Biochemist: What surface does this antibody Fv cover on its target, a DUF4406 domain-containing protein from Bacillota?

The target: MIDIKKTYYLAHPCTTGGKSIEENKELEKLAFEQLQENYPGVKVIRPLVLIPENKEHQEAMLKCFKLLNRCDAAIFAGHWMISKGCMMEFDFCVDNKIGVIEIGNLFSEVAV

The starting design: VH: EVQLVQSGAEVKKPGSSVKVSCKASGGTSSIYSISWVRQAPGQGLEWMGVITFGYGFTNYAQKFQGRVTITADESTSTAYMELSSLRSEDTAVYYCARRNLGRDVPREYYWGQGTLVTVSS VL: NFMLTQPHSVSESPGKTVTISCTRSSGKIGSKFVQWYQQRPGSAPTTVIYEDNKRPSGVPDRFSGSIDSSSNSASLTISGLKTEDEADYYCQSFDVSTPNQVFGGGTKLTVL

Predicted starting complex, target first:
């Protein structure tokens, strides 16, 4: 499922589910650390780290799409289906045949 | 049973603007996009831009950047396309096209009936 | 940016099979989903194929879509041609820019 020769996009909510930006960033960081622990050396693009939170939503999403288009697949984490940003990324992946991976499907012993 | 109903035909002078409306009804998804596509007489389909209901996202084809503005009133499920600085080559039928978004939905397009805009002196 | 090239016209007799090609000028045709639209004279387009090979509800199964990576093209195949199939047909796909769409130039199908 994960190929360490490929580049992955970590899609995680920023402000969704009643959580602050700070709480969502910490949850995204935990997801990233779990990926690194289970797949040492895997290349992961992290838009929540790379894109300043002070950018307008549309500008931020366009930058996310540019990053996403350079990836082989996107890994969706957190409560992503209720996040407008994550659902836009999901729709982009479908249109551009970028693989969609739900993070809960990667860790059999810690399935969420 | 998605339906798109567009505003009526318009005749405009060069240099003026036109604003075409597209009211969406039916369907079960609250998240969808409306694209604007035009067709000059005897010509093919040309994509102009998109707005996404629910997300608030807009994007324009490079050719129309600076002349086109696409907006929406989500409370009435109505999208608008305004094209400024009209020229005779802007004479076309303008279509809106809806695409449902999200997981596990058919992502097919539904088309409005079209709006003829004629630009003549 | 890429172009989608279609034949200007094709013709075939009722009951026969026709294939309309849609060739992508750069990048791989299979990297993005392809849609097909039918436009009868004086009417708005309607979708006959989406996501390469899926039919909307109500579209007869004699309409089919396919992707050929070797010719870098998509195809719309209409079997059992009927006179009501006489129309213009457009292919459409997605550019790498966020959600930009590219249309083929269109093919006039004549049923003789």
């Amino acid at each position: 499922m994960i190929d360490i020769k490929k580049t992955y996009y970590l899609a995680h909510p920023c402000t969704t589910g009643g959580k602050s930006i700070e709480e969502n960033k910490e949850l995204e960081k935990l997801a990233f650390e779990q990926l690194q622990e289970n797949y040492p050396g895997v290349k992961v693009i992290r838009p929540l780290v790379l894109i300043p939170e002070n950018k307008e939503h549309q500008e931020a999403m366009l930058k996310c799409f540019k990053l996403l288009n350079r990836c082989d697949a996107a890994i969706f984490a957190g409560h992503w289906m209720i996040s407008k940003g994550c659902m836009m990324e999901f729709d982009f992946c479908v249109d551009n045949k970028i693989g969609v991976i739900e993070i809960g499907n990667l860790f059999s012993e810690v399935a969420v | 049973e998605v339906q798109l109903v567009q505003s009526g035909a318009e005749v405009k002078k060069p240099g003026s603007s036109v604003k075409v409306s597209c009211k969406a009804s039916g369907g079960t998804s609250s998240i969808y996009s409306i694209s604007w596509v035009r067709q000059a007489p005897g010509q093919g389909l040309e994509w102009m831009g998109v707005i996404t209901f629910g997300y608030g996202f807009t994007n324009y084809a490079q050719k129309f950047q600076g002349r086109v503005t696409i907006t929406a009133d989500e409370s009435t499920s109505t999208a608008y396309m305004e094209l400024s600085s009209l020229r005779s080559e802007d004479t076309a039928v303008y279509y809106c096209a809806r695409r449902n978004l999200g997981r596990d939905v058919p992502r097919e397009y539904y088309w409005g009936q079209g709006t003829l805009v004629t630009v003549s002196s | 940016n890429f172009m989608l090239t279609q034949p200007h016209s094709v013709s075939e007799s009722p009951g026969k099979t026709v294939t309309i090609s849609c060739t992508r000028s750069s990048g791989k045709i299979g990297s993005k989903f392809v849609q097909w639209y039918q436009q009868r004279p004086g009417s708005a387009p309607t979708t006959v194929i989406y996501e390469d090979n899926k039919r909307p509800s109500g579209v007869p199964d004699r309409f089919s879509g396919s992707i050929d990576s070797s010719s870098n093209s998509a195809s719309l195949t209409i079997s059992g041609l009927k006179t009501e199939d006489e129309a213009d047909y457009y292919c459409q796909s997605f550019d790498v820019s966020t959600p930009n769409q590219v249309f083929g130039g269109g093919t006039k199908l004549t049923v003789l």

Structural biologist: A mostly helical one. VH Tyr55 and Phe57 cover a hydrophobic patch around target Met88, VH Arg99 and Arg107 pair with target Asp95 and Asp91, and VL meets target Asn96 and Lys97. Numbering is sequential along each chain. Every structure and effect on binding here comes from computation rather than experiment.

Biochemist: What do VH Y55S and F57G do?

Structural biologist: They are predicted to weaken binding greatly. In CDR-H2, Tyr55 lies against target Lys84, Met87 and Met88 and hydrogen-bonds to Asp91, while Phe57 covers target Gln58, Met61, Leu62, Phe65 and Met88. The variant cannot be placed reliably, plausibly because serine and glycine leave that nonpolar surface bare.

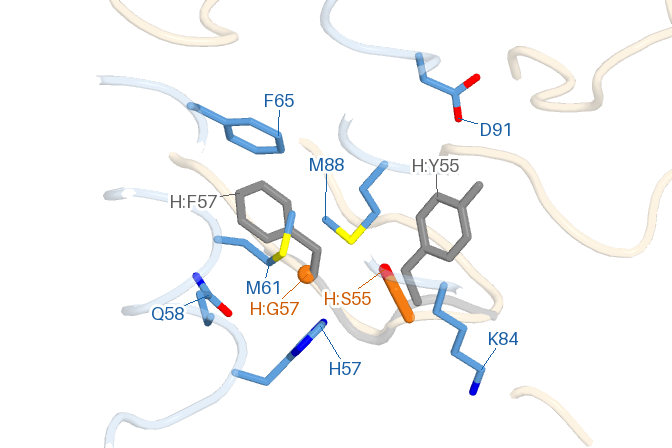
VH Y55S and F57G overlaid on the starting pose, with old side chains gray, new ones orange and target residues, including Phe65 and Met88, blue. Here and below, any dashes link polar atoms that lie close in one sampled model; the discussion ignores those that don't recur across predictions.

Biochemist: And VH R99Y with G102K?

Structural biologist: That variant underperforms the start by far in silico. These CDR-H3 positions originally supply a salt bridge to target Asp95 and a backbone hydrogen bond to target Asp91. Tyrosine lacks the charge and lysine may crowd the loop, but no dependable structure emerges to check either idea.

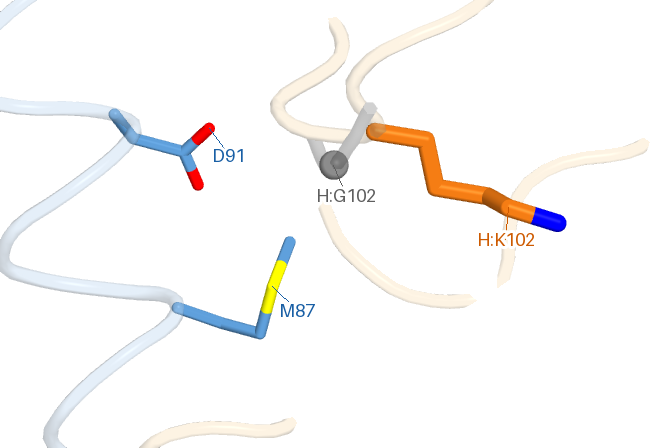
VH G102K beside target Met87 and Asp91.

Biochemist: What about VL K32S and F33R?

Structural biologist: The pair is predicted to strengthen binding, and this becomes the working design. In CDR-L1, Ser32 hydrogen-bonds to target Asn96, which lysine only rests against. VL Arg33 keeps phenylalanine's backbone bond to target Asp95 and adds a hydrogen bond to the backbone of target Val94. VL Val96 also gains contact with target Asn96. Together these gains may outweigh placing arginine near the positive target Lys97.

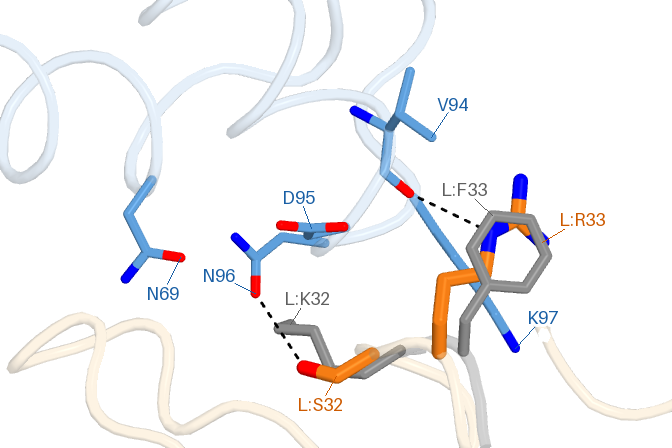
VL K32S and F33R with target Val94, Asp95, Asn96 and Lys97.

Biochemist: How do VH R103P and D104F fare?

Structural biologist: They outperform the working design in silico, and both are kept. VH Arg103 contacts target Phe90 and pairs with Glu102; proline gives up that salt bridge and sits against target Met87 and Phe90. VH Phe104 reaches target Met81, whereas aspartate has no consistent partner. Elsewhere, VH Ile31 gains target Lys84, VH Thr52 gains target Met88, and VH Tyr55 exchanges target Met87 and its Asp91 bond for His57. A less charged loop tip probably suits this nonpolar patch, though neither mutation is isolated.

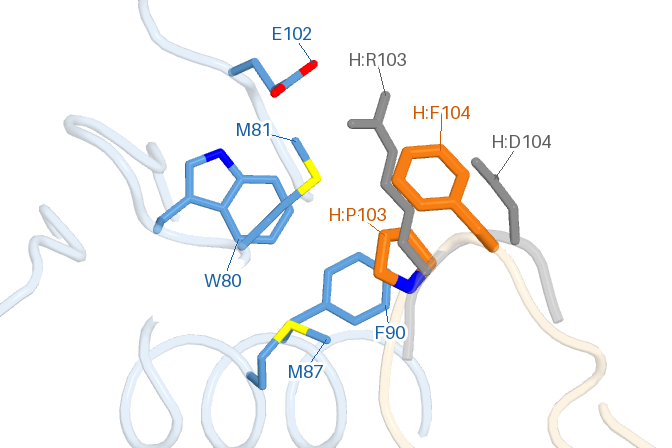
VH R103P and D104F with target Met81, Met87, Phe90 and Glu102.

Biochemist: In the same loop, what of VH G102D and P103A?

Structural biologist: Binding is predicted to weaken sharply, with no trustworthy placement. VH Gly102 only grazes target Met87 and Phe90, while Pro103 rests on both. Aspartate may bring an unwelcome charge there, and alanine lacks the ring that restrains the loop.

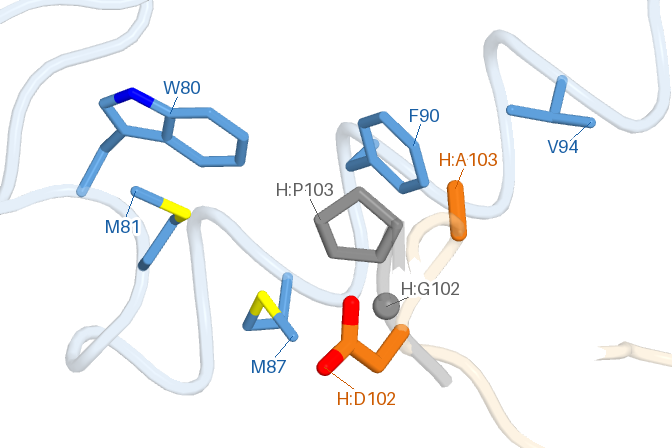
VH G102D and P103A overlaid on the working design's pose, near target Met87 and Phe90.

Biochemist: What happens with VL G30A and S31G?

Structural biologist: The variant underperforms heavily in silico, and its position is uncertain. Beforehand, the VL Gly30 backbone hydrogen-bonds to target Lys97, and VL Ser31 just brushes target Asn96 and Lys97. Those contacts don't explain so large an effect; altered loop shape might.

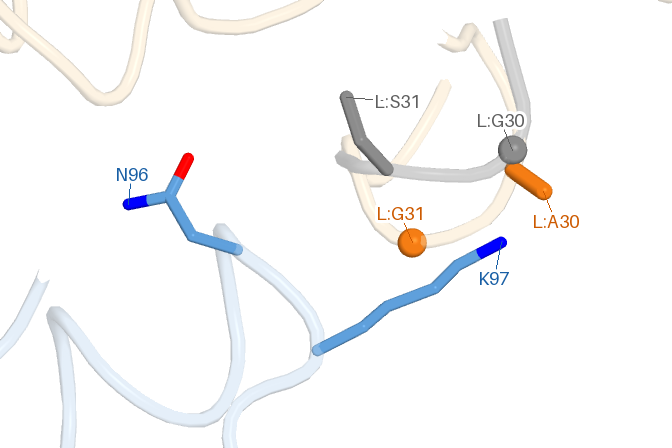
VL G30A and S31G overlaid on the working design's pose, near target Asn96 and Lys97.

Biochemist: And VH R99P with VL F94V?

Structural biologist: These are predicted to weaken binding severely. In the working design, VH Arg99 bridges target Asp91 and Asp95, and VL Phe94 leans on that same Asp95. No convincing complex emerges. Proline removes the charge and valine shortens the reach, so either could undermine this acidic site.

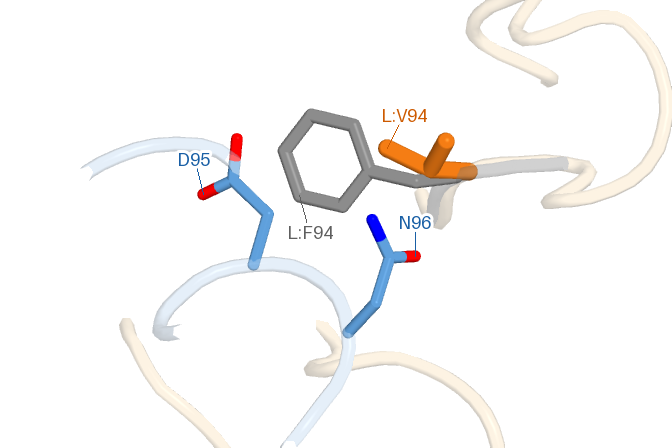
VL F94V overlaid on the working design's pose, near target Asp95 and Asn96.

Biochemist: How about VH Y55F with VL S31G?

Structural biologist: It underperforms by a wide margin in silico, without a reliable pose. VH Tyr55 contacts target His57, Met61, Lys84 and Met88, and phenylalanine removes only its hydroxyl. VL S31G now appears in two poor variants, which casts suspicion on it despite serine's marginal contacts, but the hydroxyl may matter too.

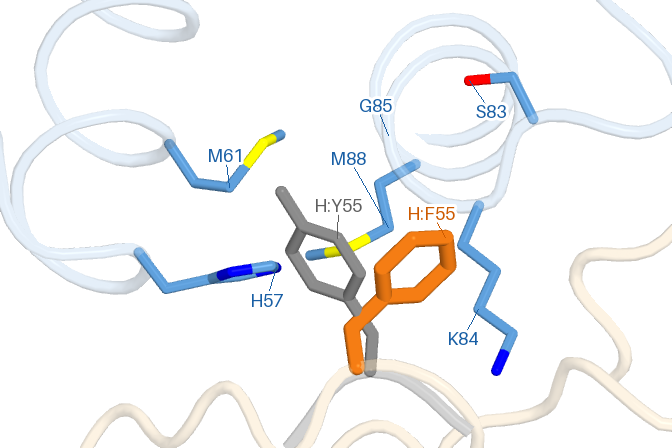
VH Y55F overlaid on the working design's pose, among target His57, Met61, Lys84 and Met88.

Biochemist: What do VH I31V and F57K give?

Structural biologist: They are predicted to weaken binding, and the Fv sits differently. VH residue 31 leaves target Lys84 and merely skims Leu62. VH Lys57 lies by target Asn69 and Asn96, bonding to the Asn69 backbone, away from phenylalanine's hydrophobic patch. That patch probably accommodates a charge poorly.

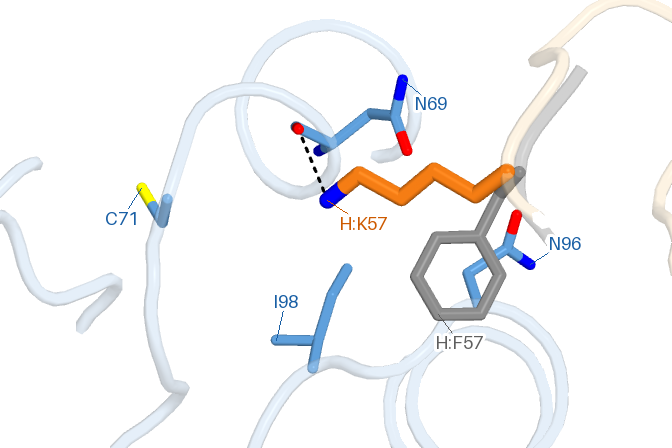
VH F57K near target Asn69 and Asn96, with the working design overlaid on the variant's pose.

Biochemist: And VH F104N with VL V96W?

Structural biologist: In silico, that underperforms badly. VH Asn104 loses the contact with target Met81. VL Val96 fits against target Asn69, Phe92 and Asn96, but tryptophan drops Asn96. VH Ile31 also loses target Lys84, and VH Thr52 and Leu101 lose target Met88. The bulky indole may shift the Fv, although the two mutations aren't separated.

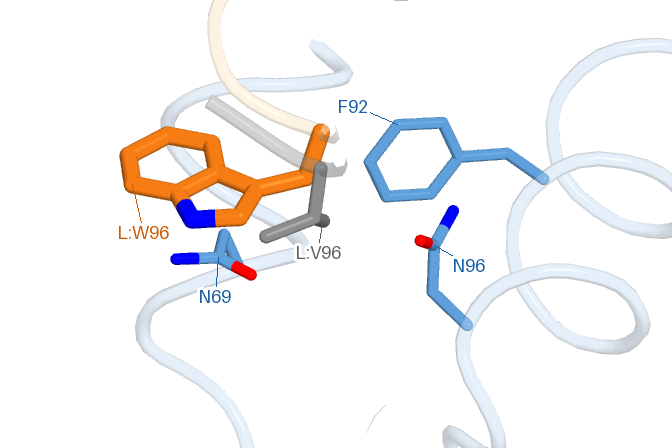
VL V96W with target Asn69, Phe92 and Asn96.

Biochemist: What about VL G30E and F94Y?

Structural biologist: Predicted binding is about unchanged, so the working design stays. VL Glu30 retains the bond to target Lys97, which uses the backbone, and VL Tyr94 covers target Asp95 as phenylalanine does. VH Leu101 loses target Met88 without evident net cost.

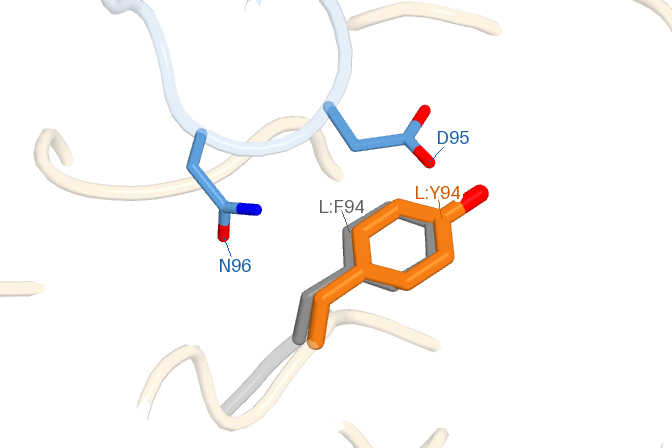
VL F94Y beside target Asp95 and Asn96.

Biochemist: And VL E51F with F94R?

Structural biologist: This pair is predicted to weaken binding greatly. Locally it looks attractive: VL Phe51 meets target Val94, which glutamate hardly reaches, and VL Arg94 replaces ring contact with a salt bridge to target Asp95. Backbone bonds also appear from VH Gly102 to target Asp91 and VL Ser32 to target Lys97. However, VH Arg99 loses its bridge to target Asp91, and VH Ile31 and Thr52 lose their packing. Another arginine may disturb an already satisfied charge network.

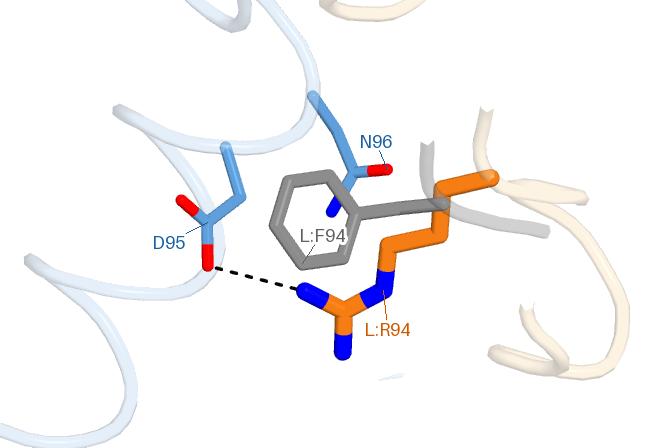
VL F94R beside target Asp95 and Asn96.

Biochemist: How do VH L101M and VL P99L fare?

Structural biologist: They outperform the working design in silico and are carried forward. VH Met101 contacts target Met88 and Asp91, as leucine does. VL Leu99 keeps proline's contact with target Phe92 and extends to Phe65. Fuller hydrophobic coverage is a plausible reason, though either mutation could contribute.

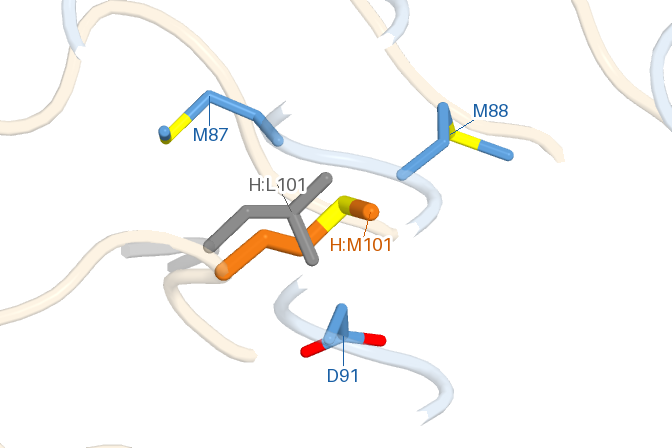
VH L101M with target Met87, Met88 and Asp91.

Biochemist: What happens with VH R107L and VL F94L?

Structural biologist: Binding is predicted to weaken substantially. VH Arg107 forms salt bridges with target Asp91 and Asp95, bonds to the Asp91 backbone and touches Val94; leucine keeps only Val94. VL Leu94 scarcely reaches target Asp95 and Asn96. VH Ile31 gains target Met88, apparently too little to offset the losses at the aspartates.

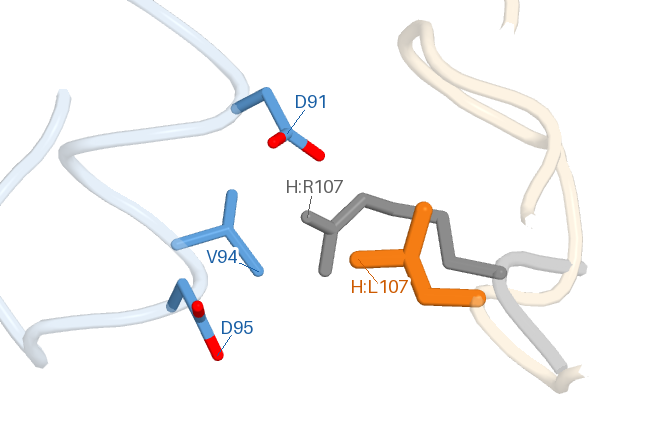
VH R107L with target Asp91, Val94 and Asp95.

Biochemist: And VH F104G with VL G30A?

Structural biologist: The variant performs about the same in silico and isn't adopted. VH Gly104 gives up target Met81, while VL Ala30 preserves the backbone bond to target Lys97. The ring thus seems dispensable and the alanine tolerated, pointing toward VL V96W and S31G as the likelier causes of those earlier losses.

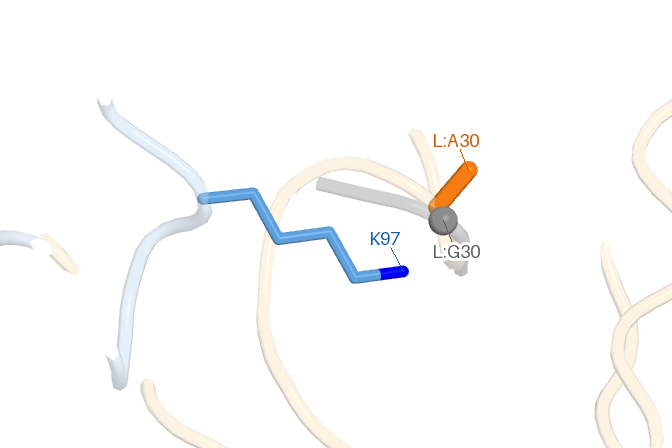
VL G30A beside target Lys97.

Biochemist: What of VH T52V with VL F94Y?

Structural biologist: They leave predicted binding essentially level, and neither is kept. Valine, shaped much like threonine, maintains contact with target Met88, and tyrosine again stands in for phenylalanine against target Asp95.

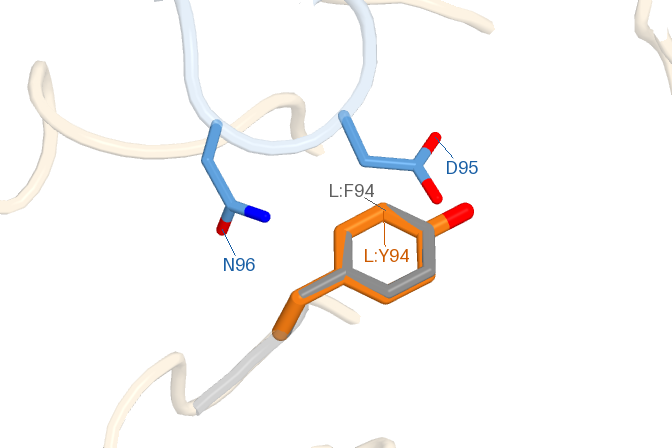
VL F94Y with target Asp95 and Asn96.

Biochemist: Which design is best overall?

Structural biologist: The one carrying VH L101M, R103P and D104F with VL K32S, F33R and P99L. It far outperforms the start in silico, and its interface is modelled with confidence.

Its sequence: VH: EVQLVQSGAEVKKPGSSVKVSCKASGGTSSIYSISWVRQAPGQGLEWMGVITFGYGFTNYAQKFQGRVTITADESTSTAYMELSSLRSEDTAVYYCARRNMGPFVPREYYWGQGTLVTVSS VL: NFMLTQPHSVSESPGKTVTISCTRSSGKIGSSRVQWYQQRPGSAPTTVIYEDNKRPSGVPDRFSGSIDSSSNSASLTISGLKTEDEADYYCQSFDVSTLNQVFGGGTKLTVL

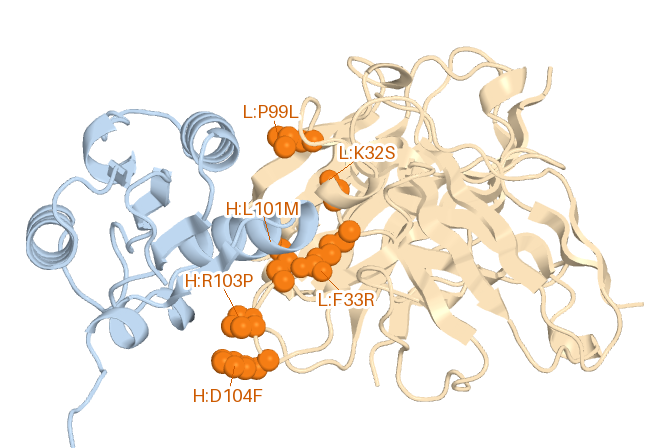
The whole final complex, with the target pale blue, the binder pale orange and side chains that differ from the start as orange spheres.

Biochemist: So what does this target want from a binder?

Structural biologist: With the caution that every mutation comes paired, the predictions favor aromatic rings at VH 55 and 57 over the patch around target Met61 and Met88, and arginines at VH 99 and 107 against target Asp91 and Asp95. Around those, they favor nonpolar packing from VH Met101, VH Pro103 and VL Leu99, phenylalanine or tyrosine at VL 94, and hydrogen bonds from VL Ser32 and Arg33 to the end of the target helix. VH 52, VH 104 and VL 30 appear more permissive.

They disfavor stripping the CDR-H2 rings, replacing either central arginine, putting charge at VH 57 or 102, and adding arginine at VL 94. Great bulk at VL 96 and glycine at VL 31 are probably also best avoided.